# Substitutions in a minibinder against a Streptomyces acyl carrier protein

The target was an acyl carrier protein from Streptomyces.

Target sequence: MTEQGITEQGVTDVLEQLLIAHSPELRDGSASVSPQARLVDLGIDSLELLSLAADIEDAFRIDIDDSDLDTAKTVADLARIVDAASGTGPA

Starting binder sequence: SPEARERRARVIRDFEHLLEEVESGKKRRFKSVIAKILIEMFEIAGDEEQRRELLRRARRKLKDPEVRREFERIFERAWREFLERRRERGEQ

The predicted pose of the binder on its target:
């Protein structure tokens, strides 16, 4: 249970729930949510990422930049996108 | 061949799913991601007959003319990129 870092890096409980909804690996426990987790290793390919991004935009009421989504590879990348698009990024 | 028909069917299923995402509204802004998805589909089953079939389905599914035009532009760009990648690899 070393996944507390995800919530400390600005990933909310909402983002974690969305990741679980789009990842069988997270649902069956064979993977864990961590900042370093690669989306492909969670079973989130490009088509699924598009689906996930739409849910993220709806949940956080943000507009994700196309180039940011295109280059996103990890959970931390998505957290960074959400923080930046929310306009509240503490960094 | 049966394998080629299966690959074409798989691409059509994934493409219909992509069209549903585009039709729901917000995802048409993800031009680069959509183009990447399309290139991946063309790599699986990309010939001129399949290209025409996919475009016909897009025109039928996407009701808003602006959405349809934007998607066709992305589609055309992805097709050109696919052909360029194939040319660089020395394939057909």
């Amino acid at each position: 249970m070393t996944e507390q870092g995800i919530t400390e890096q600005g990933v909310t409980d909402v983002l974690e729930q969305l990741l679980i909804a789009h990842s069988p690996e997270l649902r069956d426990g064979s993977a864990s949510v961590s900042p370093q987790a690669r989306l492909v290793d969670l079973g989130i390919d490009s088509l699924e990422l598009l689906s996930l991004a739409a849910d993220i935009e709806d949940a956080f009421r943000i507009d994700i930049d196309d180039s940011d989504l295109d280059t996103a590879k990890t959970v931390a990348d998505l957290a960074r996108i959400v923080d930046a698009a929310s306009g509240t990024g503490p960094a | 061949s049966p394998e080629a028909r299966e690959r074409r069917a798989r691409v059509i299923r994934d493409f219909e799913h992509l069209l549903e995402e585009v039709e729901s509204g917000k995802k048409r802004r993800f031009k680069s991601v959509i183009a990447k998805i399309l290139i991946e589909m063309f790599e699986i089953a990309g010939d001129e007959e399949q290209r025409r079939e996919l475009l016909r389905r897009a025109r039928r599914k996407l009701k808003d003319p602006e959405v349809r035009r934007e998607f066709e532009r992305i589609f055309e760009r992805a097709w050109r990129e696919f052909l360029e990648r194939r040319r660089e690899r020395g394939e057909q």

All structures and outcomes described here were predicted computationally rather than measured.

## K27Y

The first variant replaced the binder's loop residue K27, which lay against target L50 and A54. Given K27Y, binding was expected to improve, and the variant became the incumbent. The tyrosine made no lasting contact, but binder E21 now reached target L50 and binder K26 reached target A54, so the benefit may have been indirect.

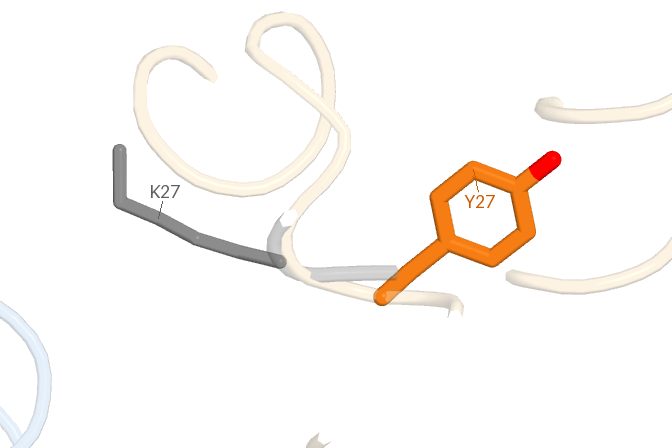
K27Y, with the old binder laid onto the new pose, the old side chain gray and the new orange; target residues, elsewhere blue, are too distant to appear. Only one of the repeated predictions is pictured each time, with dashes for its possible hydrogen bonds; the description keeps to bonds found in a majority of the models.

## I37S

In binder helix 2, I37 rested on target S46, L47 and L50. The prediction for I37S was a gain in affinity, and it was carried forward. Serine still touched S46 and L47, while binder V33 gained contact with target S46 and L50. A smaller side chain probably let the helix settle more closely.

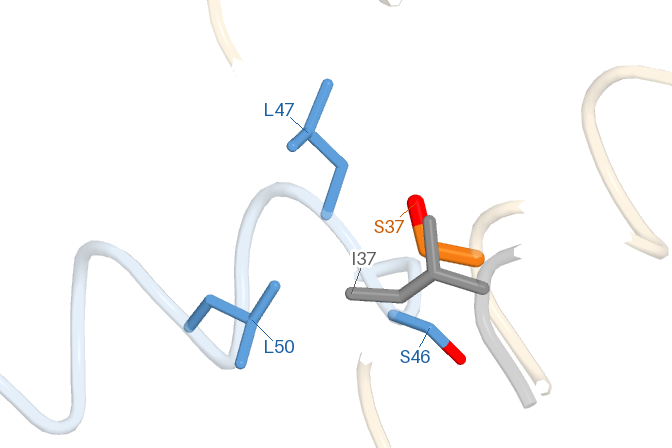
I37S beside target S46, L47 and L50.

## S32K and K36E

Both substitutions fell in helix 2, where S32 hydrogen-bonded to target D66 and touched D70, and K36 held target D70 through a salt bridge and a bond to its backbone. Modelling suggested far poorer binding, and the incumbent stood. The variant could not be placed reliably on the target. A glutamate facing D70 would plausibly be repelled, although neither substitution was tested alone.

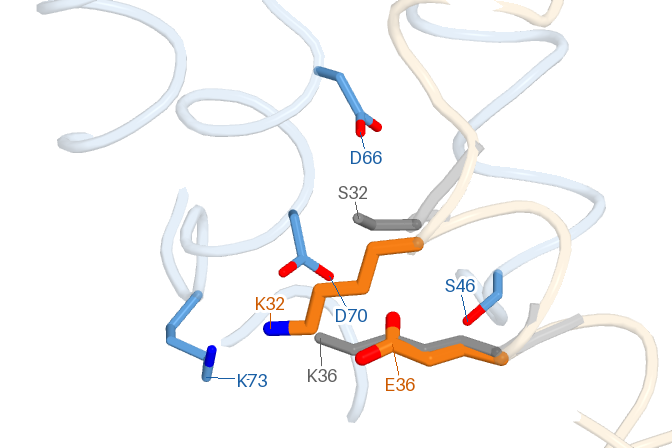
S32K and K36E laid onto the earlier design's pose, with target S46, D66, D70 and K73.

## L18I and Y27I

Isoleucine replaced both L18, which touched target L47 from helix 1, and the loop's Y27, which had no stable partner. This binder was predicted to engage the target about as tightly as the incumbent and was not retained. I18 still met L47 and I27 remained unengaged, suggesting that either aliphatic shape could cover the target leucine.

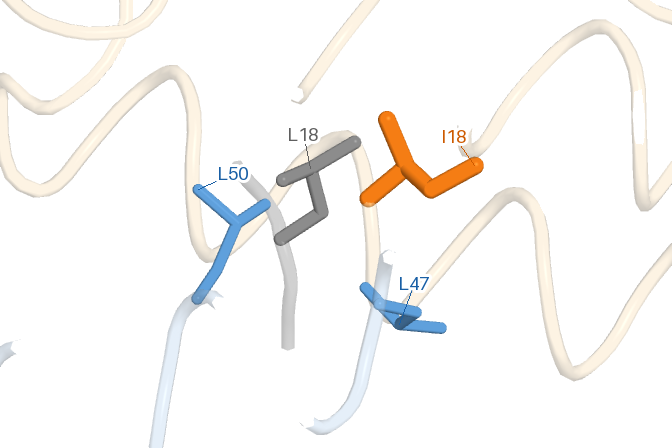
L18I beside target L47 and L50.

## E21L and R29K

This pair altered E21 in helix 1, then without a persistent contact, and loop residue R29, which formed a salt bridge with target E57. The model suggested higher affinity, and both were kept. L21 only grazed target L47, L50 and S51, while K29 paired with target E57 and D63 and bonded to the I64 backbone. Removing a carboxylate near an acidic target may have helped, but the contributions were not separated.

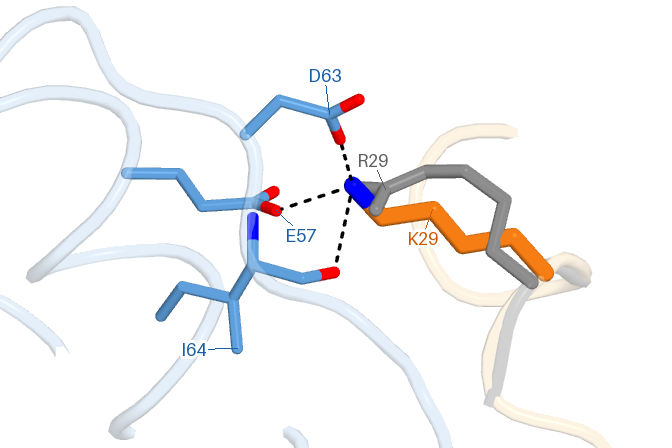
R29K beside target E57, D63 and I64.

## K26Q and F30Y

In the binder's loop, K26 formed a salt bridge with target D58, and F30 nestled among target L50, A53, I64, D66 and L69. The K26Q and F30Y variant was computed to be a far weaker binder and was set aside. Q26 touched target A54, while Y30 kept L50 and L69 and hydrogen-bonded to target E57. The lost charge, a ring displaced by its new hydroxyl, or both could have been responsible.

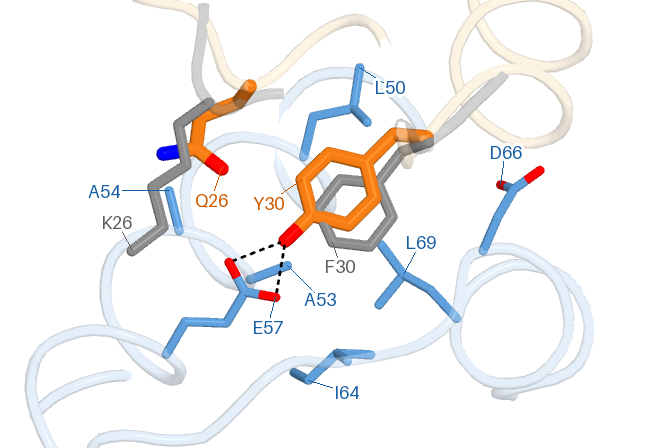
F30Y and K26Q with target L50, A53, A54, E57, I64, D66 and L69.

## D14K and Y27A

Before these substitutions, D14 in helix 1 touched target L47, and Y27 in the loop had come to rest on target A54. With both made, binding was expected to improve, giving a new incumbent. K14 kept L47 and added a salt bridge to target D45, A27 met target L50, and binder L21 settled against target S51. Shedding another negative charge and reducing bulk in the loop were both plausible causes.

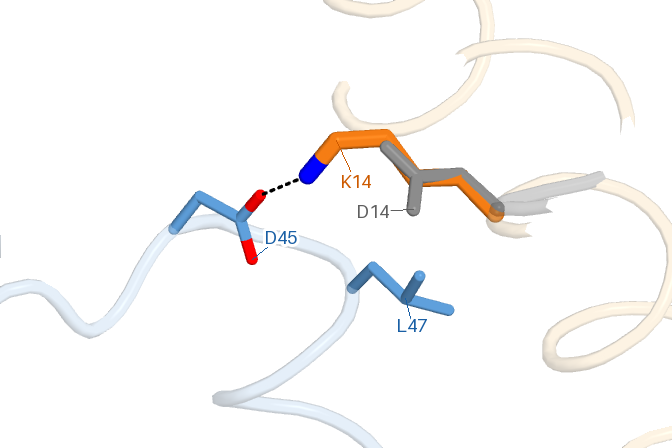
D14K beside target D45 and L47.

## K31H

At the start of helix 2, K31 hydrogen-bonded through its backbone to target D66. The prediction for K31H was no real difference, so lysine stayed. Histidine preserved the bond, consistent with a contact made by the main chain.

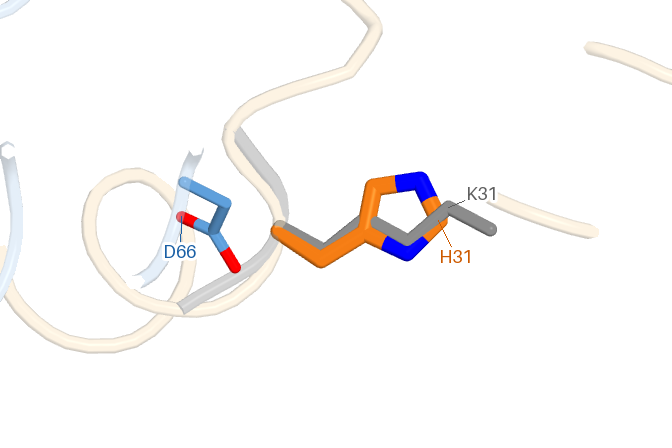
K31H beside target D66.

## F30Q

F30Q removed the loop's aromatic ring from its seat among target L50, A53, E57, I64, D66 and L69. Modelling suggested essentially unchanged binding, and the incumbent remained. Glutamine kept L50 and L69 and bonded to the I64 backbone, although binder A27 lost target L50. The new hydrogen bond may have offset the reduced packing.

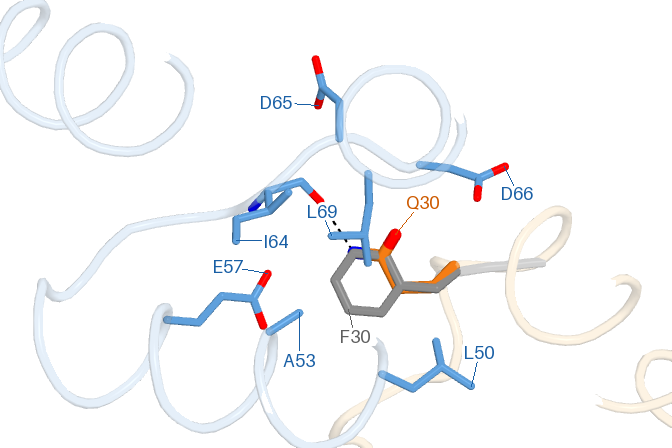
F30Q among target L50, A53, E57, I64, D65, D66 and L69.

## L21S and S37V

This variant changed L21 in helix 1, which touched target S51, and S37 in helix 2, which touched target S46 and L47. It was predicted to bind less tightly and was dropped. S21 only brushed S51, and V37 kept the serine's partners, but binder V33 lost target S46 and binder I34 lost target L50. A branched residue at 37 may have pushed helix 2 outward, though losing the leucine could also have mattered.

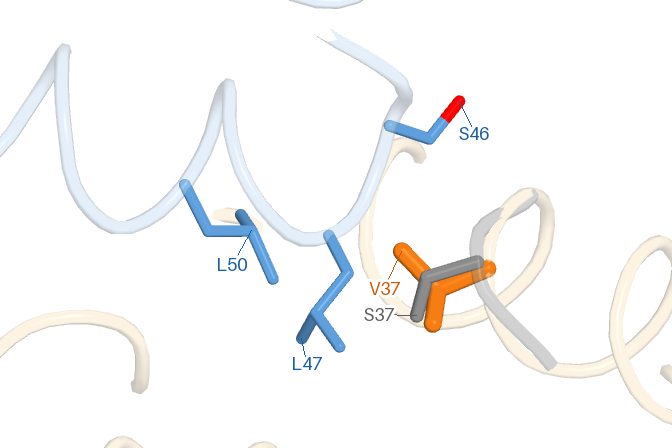
S37V beside target S46, L47 and L50.

## K36R

From helix 2, K36 bound both the carboxylate and the backbone of target D70. The model suggested that K36R left affinity about where it was, and it was not adopted. Arginine kept both interactions and added a hydrogen bond to target S46. Either cation apparently satisfied D70.

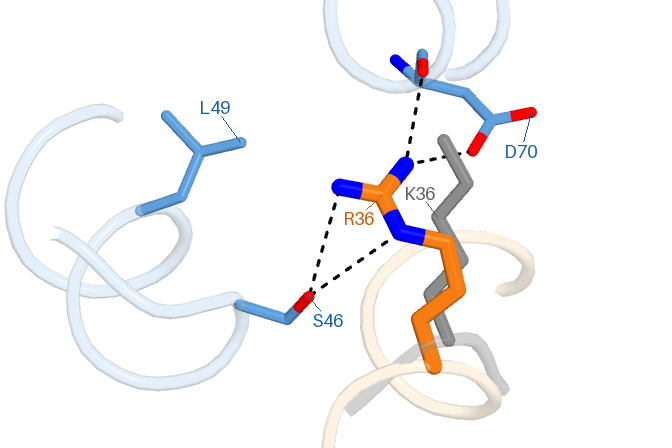
K36R beside target S46, L49 and D70.

## S32N

Early in helix 2, S32 bonded to target D66 through its backbone and hydroxyl and touched D70. The S32N variant was computed to bind much like the incumbent, which was retained. Asparagine kept only the D70 contact, binder K31 also lost its bond to D66, and binder K36 approached the like-charged target K73. The contacts did not explain why these changes were tolerated.

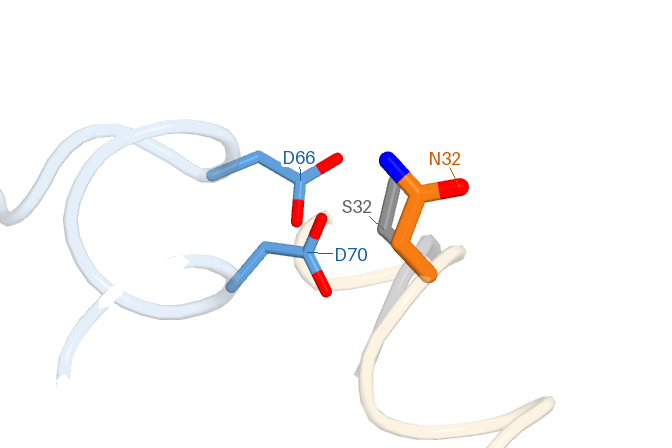
S32N beside target D66 and D70.

## K31L

K31L placed a hydrophobic residue at the head of helix 2, where the lysine's backbone bonded to target D66. Binding was expected to be greatly diminished, and the substitution was rejected. L31 had no stable contact, and binder S32 lost its backbone bond to D66. Binder H17 and A27 left target L47 and L50, respectively, while binder L18 gained target L50 and S51. Because S32N had shed D66 bonds harmlessly, a wider shift in the binder's seating seemed the likelier cause.

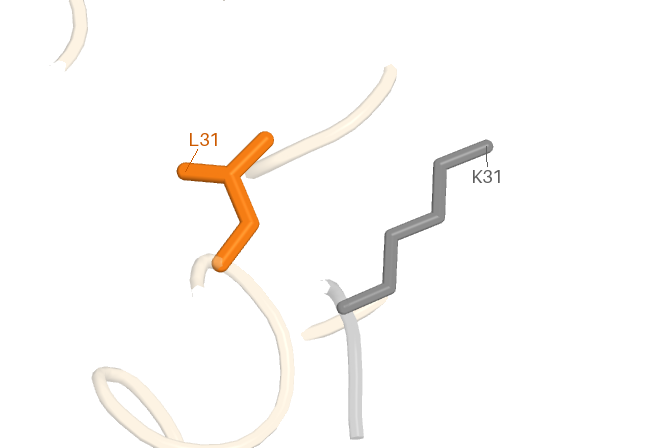
K31L, with the old binder laid onto the new pose and no target residue near enough to draw.

## F30L

Leucine replaced the loop's F30, which contacted target L50, A53, E57, I64, D66 and L69. The prediction was little difference in affinity, and phenylalanine stayed. L30 retained L50, D66 and L69, while binder K29 lost its bond to the target I64 backbone. As with glutamine, covering L50 and L69 appeared not to require a ring.

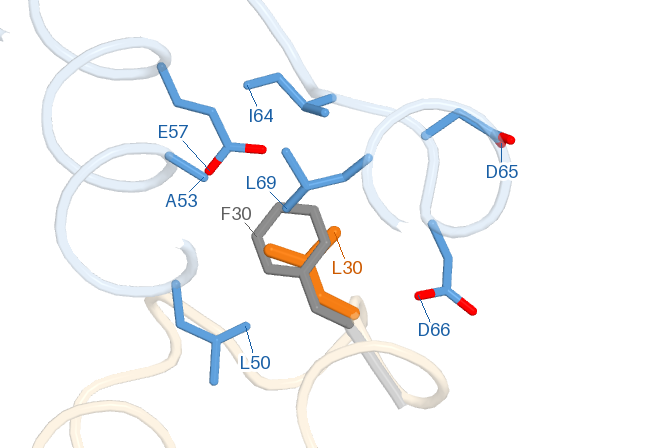
F30L among target L50, A53, E57, I64, D65, D66 and L69.

## K14H

In helix 1, K14 paired with target D45 and lay against L47. Modelling K14H suggested much the same binding, leaving the incumbent in place. Histidine kept L47 without the salt bridge. The earlier gain from D14K and Y27A therefore probably owed more to removing the aspartate, or to the alanine, than to that ion pair.

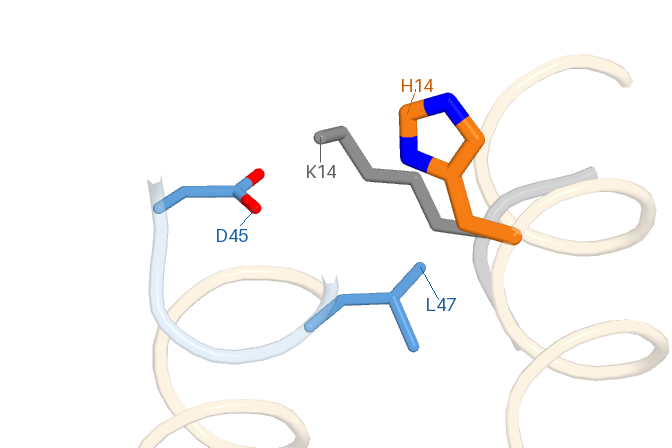
K14H beside target D45 and L47.

## K29V

The loop's K29 formed salt bridges with target E57 and D63 and bonded to the I64 backbone. The binder bearing K29V was predicted to hold the target about as tightly as the incumbent and was not kept. Valine merely skimmed target I64 and D66, and binder F30 lost D66. The lysine's interactions may have done little more than repay the cost of shedding water.

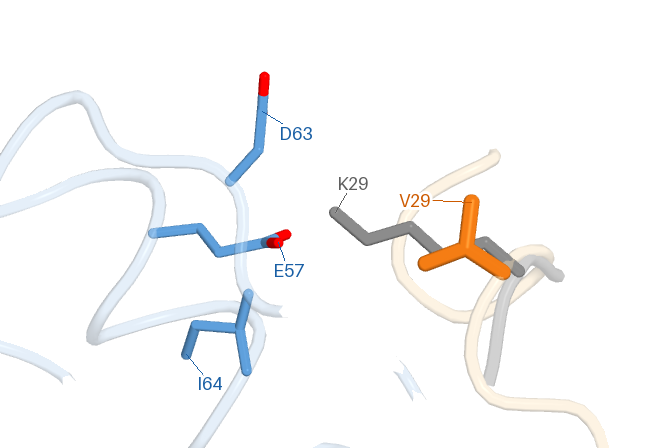
K29V beside target E57, D63 and I64.

## S32I and S37A

Two serines of helix 2 were replaced: S32, which bonded to target D66 and touched D70, and S37, which touched target S46 and L47. The model left affinity roughly where it was, and both serines stayed. I32 kept the backbone bond and lay against D66 and D70, while A37 preserved the serine's contacts. Unless opposing effects cancelled, neither hydroxyl was essential.

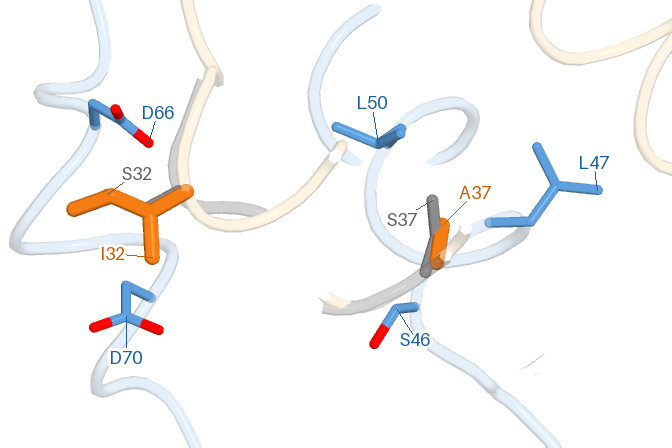
S32I and S37A with target S46, L47, L50, D66 and D70.

## K26R

In the incumbent, the loop's K26 made only glancing contact with target A54. The K26R variant was computed to be comparable in binding and was not carried forward. Arginine lay against A54, bonded to its backbone and formed salt bridges with target D55 and D58. Water may have competed too well for these groups to allow a net gain.

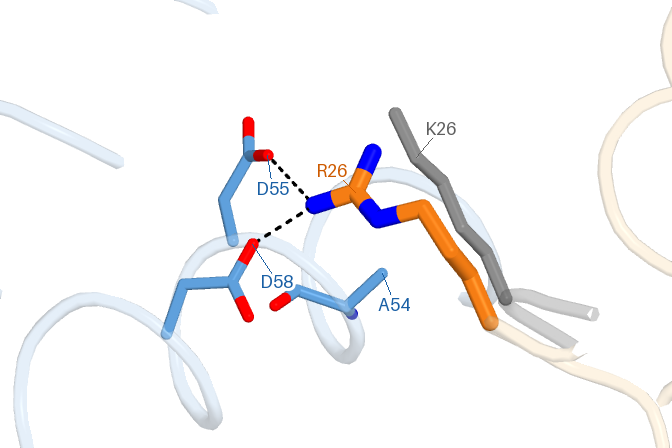
K26R beside target A54, D55 and D58.

## K27A, I37S, E21L, R29K and D14K together

The best design carried these substitutions, with position 27 reaching alanine by way of tyrosine. It was predicted to bind far better than the starting binder, and its interface was modelled with confidence.

Final binder sequence: SPEARERRARVIRKFEHLLELVESGKARKFKSVIAKSLIEMFEIAGDEEQRRELLRRARRKLKDPEVRREFERIFERAWREFLERRRERGEQ

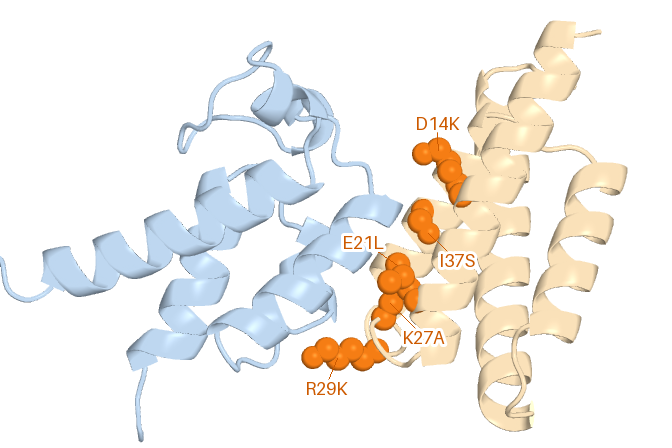
The final complex, with the target pale blue, the binder pale orange and side chains that differ from the start as orange spheres.

The predictions favored a binder that covered the target's hydrophobic L47, L50 and L69 while bringing less negative charge to the surrounding acidic surface. Binder K14, H17, L18 and M41 covered target L47, binder A27, F30, V33 and I34 met target L50, and F30 and V33 also reached L69. Binder K31, S32 and K36 engaged target D66 and D70, and binder E40 bonded to target S46.

On the binder, the favored choices were serine or alanine at 37, lysine or arginine at 36, and lysine or histidine at 14 and 31. Leucine at 21 and alanine at 27 were supported only by paired substitutions. Position 30 accepted phenylalanine, leucine or glutamine, and extra salt bridges from 14, 26 or 29 added little predicted affinity.

The predictions argued against leucine at 31 and isoleucine at 37. They also disfavored S32K with K36E, K26Q with F30Y, and L21S with S37V, although none of these penalties could be assigned to a single substitution.